Reading a nanobody interface one replacement at a time

The target, an HMG box domain-containing protein from Diversispora epigaea (possibly just one domain of it): MNSFDTLLANINRNNIHPPPEIEEVLNFFNSKKPMRDYNRCHTYKIFRYSVAKECKRIGEFNAILIGRTTNHLWNTSTSQEKAEYFNLAQRLYKKNKIYPTRRSSERKSITTVI

The starting nanobody: QVQLQESGGGLVQAGDSLRLSCAASGRSISDYVMGWFRQAPGKEREFVAASGTSTYYADSVKGRFTISRNNAKNTVYLQMNSLKPEDTAVYYCVAKSPSDDGGKFYPVGSAYWGQGTQVTVSS

Folding the sequences together gives this model.
């Protein structure tokens, strides 16, 4: 049995689904670098955090193998499981939505107008 | 094959320190990635620390626990400082042969486990 198959056999999906509490995710990402924008493109990063945490719980620290495992587990997740991670990413964004009010000439992408 | 025997567990108070020892026989620990796992009541076994080419710690113990070896005594240690009630568990010593993947600790597969030593941390 190769290392990828062995790692998958040891992963407990119940430690990945449902997603972690929002405060755990905030503590992790803030410990790495200050968060400035929590948009929808971060759903994968939150999922990877959960997978990496489970891999590390069983003693796997290889980033390439964790990445391969993350992709596999995402692709085999149900629509509901994916939606729960998307919901967490959205709640994370809303919780940290206050930006500095400094003047910016950059136009934000605003796709909704009255 | 390598046999592992843990010792040094016991009942301590929060904030105390404790050192676990893992005496190996049959093979030199220099041939293995050595590590510690723990299992609290009602929880899954979890990785604590490993000493191989690199040293790794679980996030919950970083800065408080230190893994070390004495190859001459064929013994691995886990120094546990600033103990918390959450550290209460049976602690297992583990030896795993290095592989192309860098000596991984999987509960399933080719790893050698001690019988465990109980650590209880009261508040």
């Amino acid at each position: 049995m190769n290392s990828f198959d062995t790692l998958l056999a040891n992963i407990n999906r119940n430690n990945i689904h449902p997603p972690p509490e929002i405060e755990e995710v905030l503590n992790f990402f803030n410990s790495k670098k200050p968060m400035r924008d929590y948009n929808r493109c971060h759903t994968y990063k939150i999922f990877r955090y959960s997978v990496a945490k489970e891999c590390k719980r069983i003693g796997e620290f290889n980033a390439i193998l964790i990445g391969r495992t993350t992709n596999h587990l995402w692709n085999t997740s149900t629509s509901q499981e994916k939606a729960e991670y998307f919901n967490l990413a959205q709640r994370l964004y809303k919780k940290n939505k206050i930006y500095p009010t400094r003047r910016s000439s950059e136009r934000k992408s605003i796709t909704t107008v009255i | 094959q390598v046999q592992l025997q843990e010792s040094g567990g016991g009942l301590v108070q929060a904030g105390d320190s404790l050192r676990l020892s893992c005496a190996a026989s049959g093979r030199s620990i220099s041939d293995y990635v050595m590590g510690w796992f723990r299992q609290a009541p009602g929880k899954e076994r979890e990785f604590v620390a490993a000493s191989g080419t690199s040293t790794y710690y679980a996030d919950s113990v970083k800065g408080r626990f230190t893994i070390s070896r004495n190859n001459a005594k064929n013994t691995v240690y886990l120094q546990m400082n600033s103990l918390k009630p959450e550290d209460t568990a049976v602690y297992y010593c583990v030896a795993k042969s290095p592989s192309d993947d860098g000596g991984k600790f999987y509960p399933v597969g080719s790893a050698y486990w001690g019988q465990g030593t109980q650590v209880t941390v009261s508040s």

The site spans target helix residues S3, T6, L7, N10, N15, E54, K56, R57, I58 and L65, and loop residues N12, G59, E60 and F61. Numbering is sequential along each chain, not by an antibody scheme. Every structure and binding effect here comes from a prediction model, not from measurement.

At the start, the binder's framework F37 rests on target I58, and its F47 on G59 and F61. Binder E44 hydrogen-bonds to N12 and N15 and forms a salt bridge with R57, which also takes backbone hydrogen bonds from binder R45 and F47. CDR2 residue Y56 meets target F61. In CDR3, D101 bonds to target S3, V108 touches N10, and Y106 lies against T6, L7 and E60, bonding to the last. This design is our first lead, and replacements are always in the binder.

Trial 1 pairs F105V and Y106A in CDR3. From what the model says, this likely has no effect on binding, so the lead stays. Position 105 only grazes the target either way. Alanine gives up the tyrosine's packing and its bond to target E60, but binder S99, K104 and P107 gain contacts with S3, E60 and N10 respectively, which may compensate.

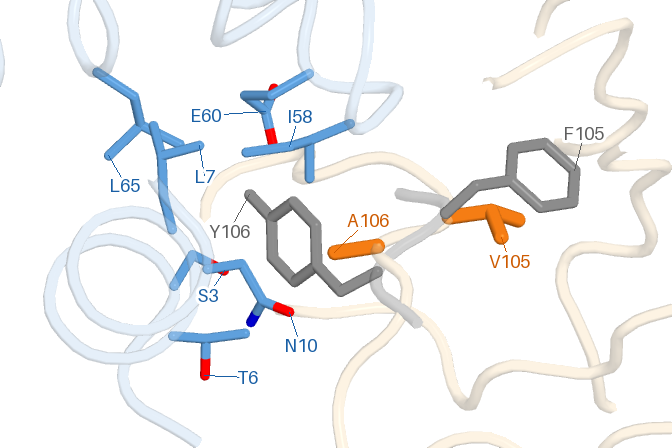
Y106A and F105V near target T6, L7, I58 and E60, with old side chains gray, new ones orange and target residues blue. In every panel, a dashed line is a polar contact in that particular model; the text counts only contacts that most of the models share.

Trial 2 is G103S in CDR3, which, compared with the current lead, is predicted to enhance affinity. Glycine has no steady contact, whereas the serine hydroxyl bonds to target E60. Binder K104, G102 and D101 add bonds involving backbone atoms to target E60, N62 and S3 respectively. A small donor plausibly suits the carboxylate and helps settle the loop. G103S is carried forward.

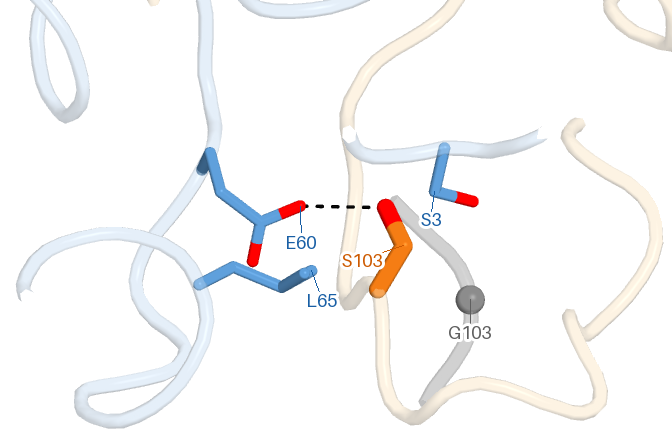
G103S with target S3, E60 and L65, the old binder laid onto the new pose.

Trial 3 combines S54E in CDR2 with P107G in CDR3. The predicted effect on binding is an improvement. Position 54 has no steady contact before or after, and glycine drops the proline's faint touch on target I58. Binder K104 also leaves target F61, and F105 loses a backbone bond to G59. These losses do not explain a gain. Glycine may free the backbone, but neither replacement can be credited alone. Both join the lead.

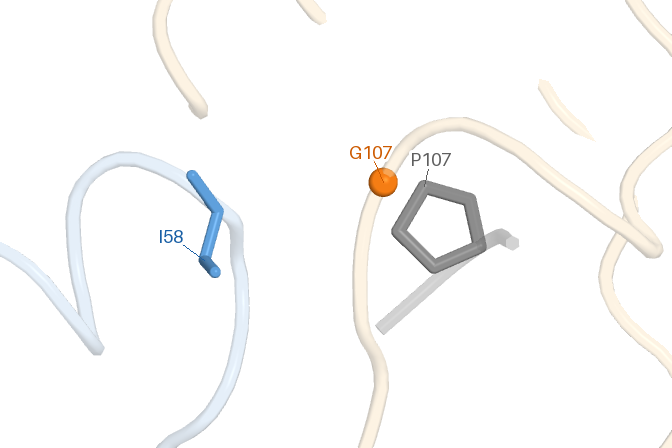
P107G beside target I58.

Trial 4 makes Y57V in CDR2 and K104H in CDR3. The thing to know about this pair is that it weakens the modelled interaction. Valine loses the tyrosine's light contact with target F61. Histidine keeps the backbone bond to target E60, adds a side-chain bond and lies against F61. The richer contacts do not account for the decline, and the pair is dropped.

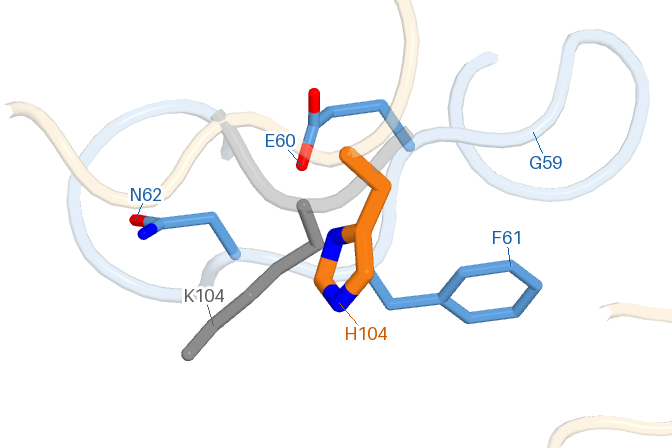
K104H among target G59, E60, F61 and N62.

Trial 5, S99N in CDR3, is probably a neutral change in predicted binding. The serine's bond to target S3 disappears and the pose shifts. Target E60 loses its bonds to binder S103 and K104 but gains one from Y106. The loop seems to have comparable alternative arrangements, and the lead is unchanged.

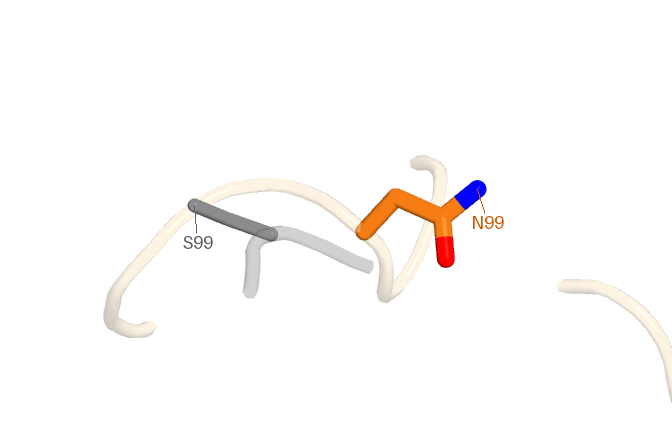
S99N, with the old binder laid onto the new pose and no target residue close enough to draw.

Trial 6 is Y57W in CDR2, and the model suggests it likely leaves binding as it is. Tryptophan, like tyrosine, only brushes target F61, so the larger ring apparently finds little more to cover. Binder E44 gains a contact with target N12, but the replacement is not kept.

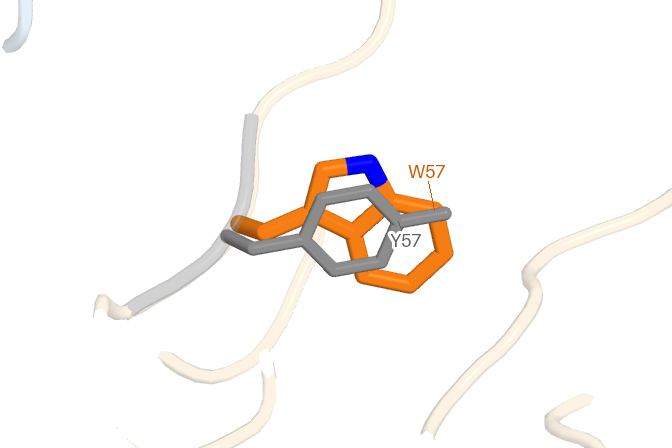
Y57W, with no target residue close enough to draw.

Trial 7, S103D, is predicted to reduce affinity relative to the current lead. The serine donates a hydrogen bond to target E60, while aspartate makes no steady contact. Binder D101 and K104 lose bonds to S3 and E60, although Y106 gains one to E60. An aspartate normally cannot donate, and repulsion from the glutamate is a reasonable inference. Serine stays.

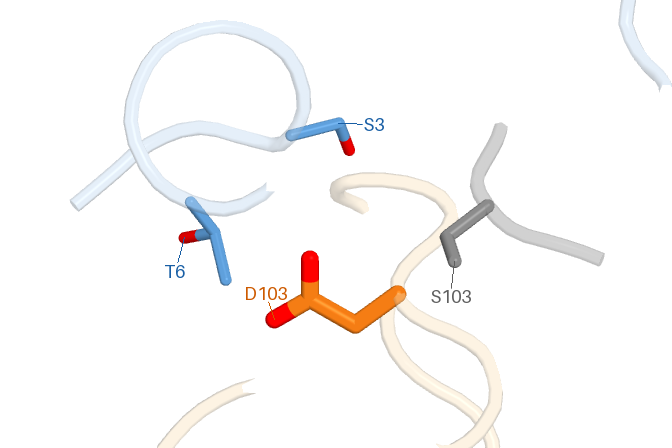
S103D with target S3 and T6, the old binder laid onto the new pose.

Trial 8 is S99D, and its computed effect on binding is a large reduction. The bond to target S3 fades to a slight touch, and target E60 again trades binder S103 and K104 for Y106. Asparagine causes much the same exchange without penalty, so charge is the likelier culprit: this lead already has D100 and D101 next door, in a loop facing an acidic residue. The replacement is discarded.

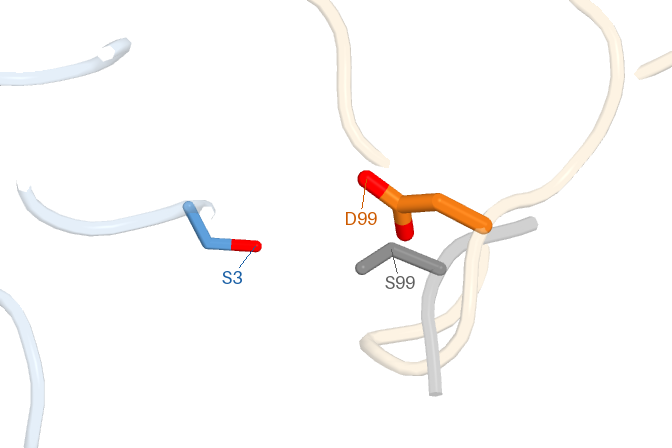
S99D near target S3.

Trial 9 is D101S in CDR3, and the point to take away is that it strengthens the predicted interaction. The aspartate's packing and hydrogen bonds with target S3 vanish, and serine makes no steady contact. The pose shifts: target E60 gives up its bonds to binder S103 and the K104 backbone, gaining a salt bridge with K104 and a bond from Y106. Removing a negative charge may let the loop meet E60 more favorably. D101S enters the lead.

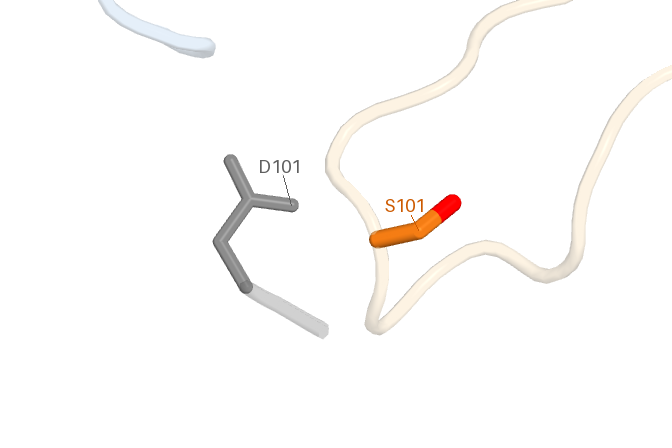
D101S, with the old binder laid onto the new pose and no target residue close enough to draw.

Trial 10, P98R with K104L in CDR3, probably gives a worse binder by the model's estimate. Position 98 makes no steady contact in either form. Leucine rests on target G59 and cannot keep the lysine's salt bridge with E60. That loss may contribute, though this trial cannot separate the two replacements. Neither is kept.

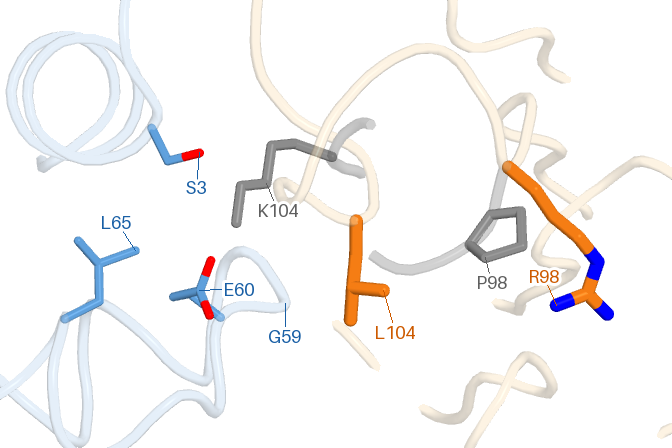
K104L and P98R with target S3, G59, E60 and L65.

Trial 11 joins K104L to A111L, also in CDR3. According to the model, the pair likely makes no difference to binding. The salt bridge goes, as does the bond from binder Y106 to target E60, and position 111 has no steady contact either way. Here, however, L104 lies on target F61, while binder S101 bonds to S3, S103 bonds to E60 and F105 meets G59. This rearrangement may offset the losses. The lead stands.

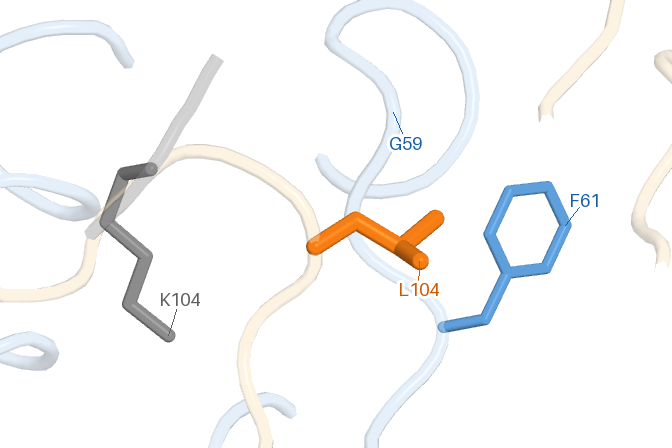
K104L with target G59 and F61, the old binder laid onto the new pose.

Trial 12 is K104L alone, which is predicted to reduce affinity sharply against the current lead. Leucine trades the salt bridge with target E60 for contact with G59, without the compensating contacts of trial 11. The charge pair therefore appears valuable unless the loop finds another arrangement. Lysine is retained.

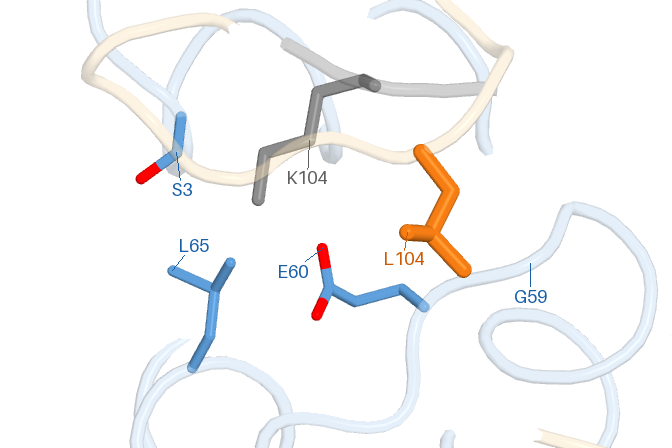
K104L with target S3, G59, E60 and L65.

Trial 13 is D100S in CDR3, whose expected effect on binding is neutral. Neither residue holds a steady contact, and the only gain is binder E46 touching target R57. Removing an acid from this loop is evidently not enough in itself, and the lead keeps D100.

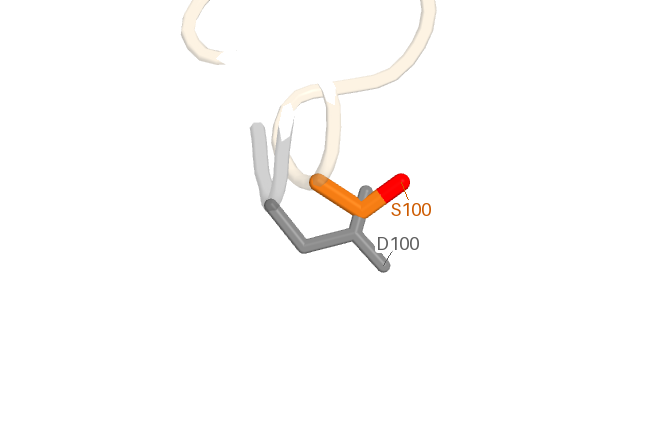
D100S, with no target residue close enough to draw.

Trial 14 is A111L alone, and what matters is that it weakens the modelled interaction. Neither side chain steadily touches the target, and binder D59 even gains a salt bridge with target K56, so contacts do not explain the result. It is not kept. Notice that K104L and A111L are each unfavorable alone yet neutral together: effects need not add.

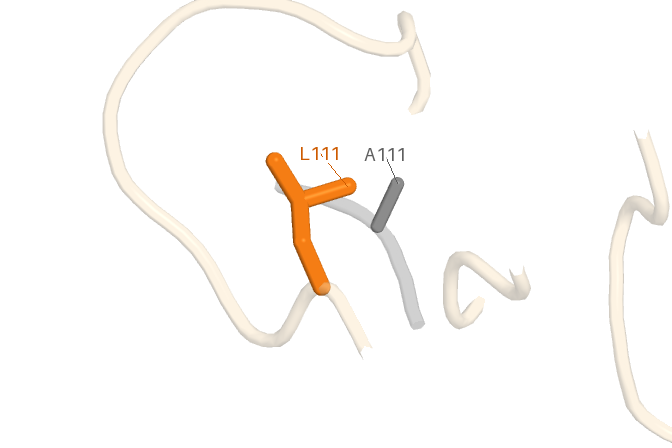
A111L, with no target residue close enough to draw.

Trial 15, Y106M in CDR3, is probably a step down in predicted binding. The tyrosine now covers target T6, L7, N10, I58 and E60, and bonds to E60. Methionine reaches S3, T6, L7 and E60 but has no hydroxyl. The pose shifts and binder K104 loses its salt bridge, although S103 regains a bond to E60. Tyrosine, which stays, may help hold this lead's arrangement, one the starting design of trial 1 lacks.

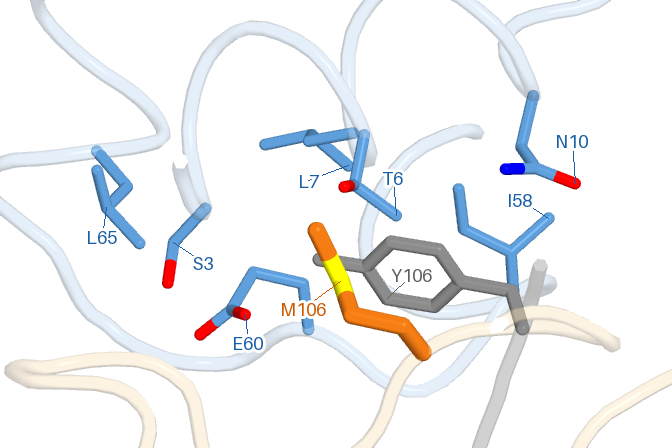
Y106M among target S3, T6, L7, N10, I58, E60 and L65.

Trial 16 is D59N in the binder's CDR2, and the model indicates that it likely does nothing to binding. Neither the acid nor the amide has a steady target contact, which fits the indifference to charge. The lead is unchanged.

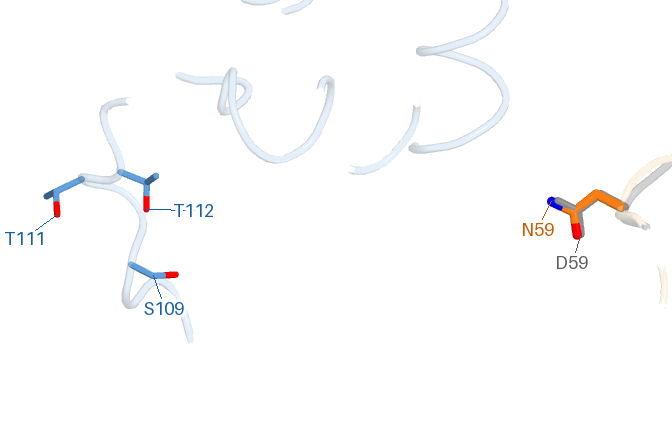
D59N with target S109, T111 and T112.

Trial 17 combines Y56E in CDR2 with Y106N, and is predicted to lower affinity compared with the current lead. Glutamate still lies against target F61, though without an aromatic ring. Asparagine merely skims target S3, G59 and E60, and binder K104 loses its salt bridge. This resembles Y106M, but either replacement could contribute, and both are dropped.

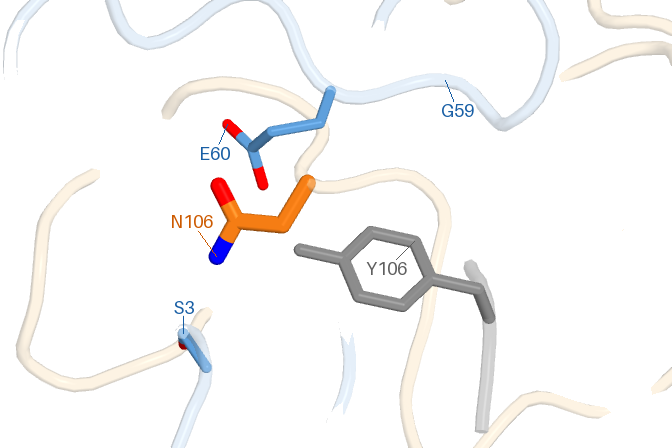
Y106N with target S3, G59 and E60, the old binder laid onto the new pose.

Trial 18 returns to S99D, and its computed effect on the current lead is neutral. Position 99 now has no steady contact as serine or aspartate. Unlike in trial 8, there is no bond to target S3 to lose and no D101 nearby, which may explain the tolerance. It is not adopted.

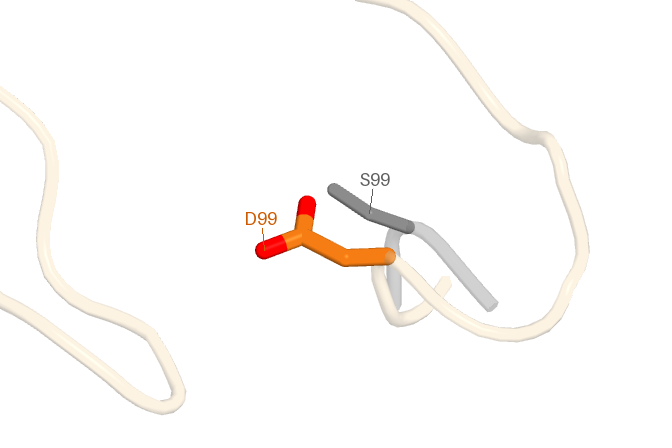
S99D, with no target residue close enough to draw.

The best design is the lead from trial 9, carrying S54E, D101S, G103S and P107G. It is predicted to bind far better than the start, with a confidently modelled interface.

Its sequence: QVQLQESGGGLVQAGDSLRLSCAASGRSISDYVMGWFRQAPGKEREFVAASGTETYYADSVKGRFTISRNNAKNTVYLQMNSLKPEDTAVYYCVAKSPSDSGSKFYGVGSAYWGQGTQVTVSS

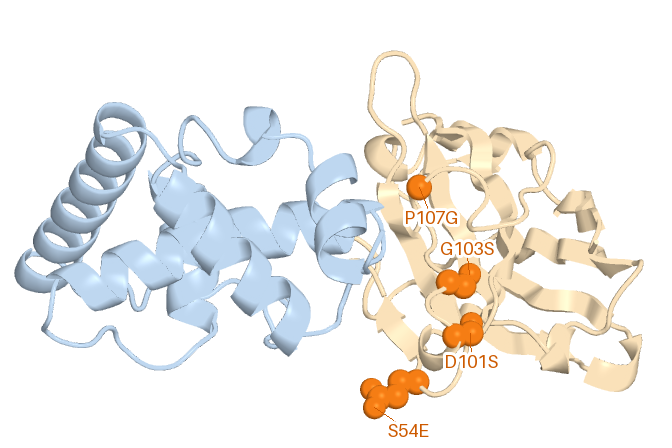
The final complex, target pale blue and binder pale orange, with side chains that differ from the start as orange spheres.

What does this target want? The predicted interface keeps aromatic binder residues F37, F47 and Y56 over target I58, G59 and F61, with binder E44 engaging R57, N12 and N15, despite the like charge of target E54 nearby. Binder R45 and F47 hold R57 through backbone bonds. Of these positions only 56 is varied, and never alone, so their importance is inferred from the structures.

In CDR3, the predictions favor lysine at 104 to pair with target E60, and tyrosine at 106 to cover T6, L7, N10 and I58 while bonding to E60. They favor serine at 101 and 103, although neither ends with a steady contact. Glycine at 107 makes a backbone bond to target N10, but its benefit is not separated from that of S54E. The predictions argue against aspartate at 101 or 103, aspartate at 99 while D101 is present, leucine alone at 104 or 111, and giving up Y106 once the K104 salt bridge has formed.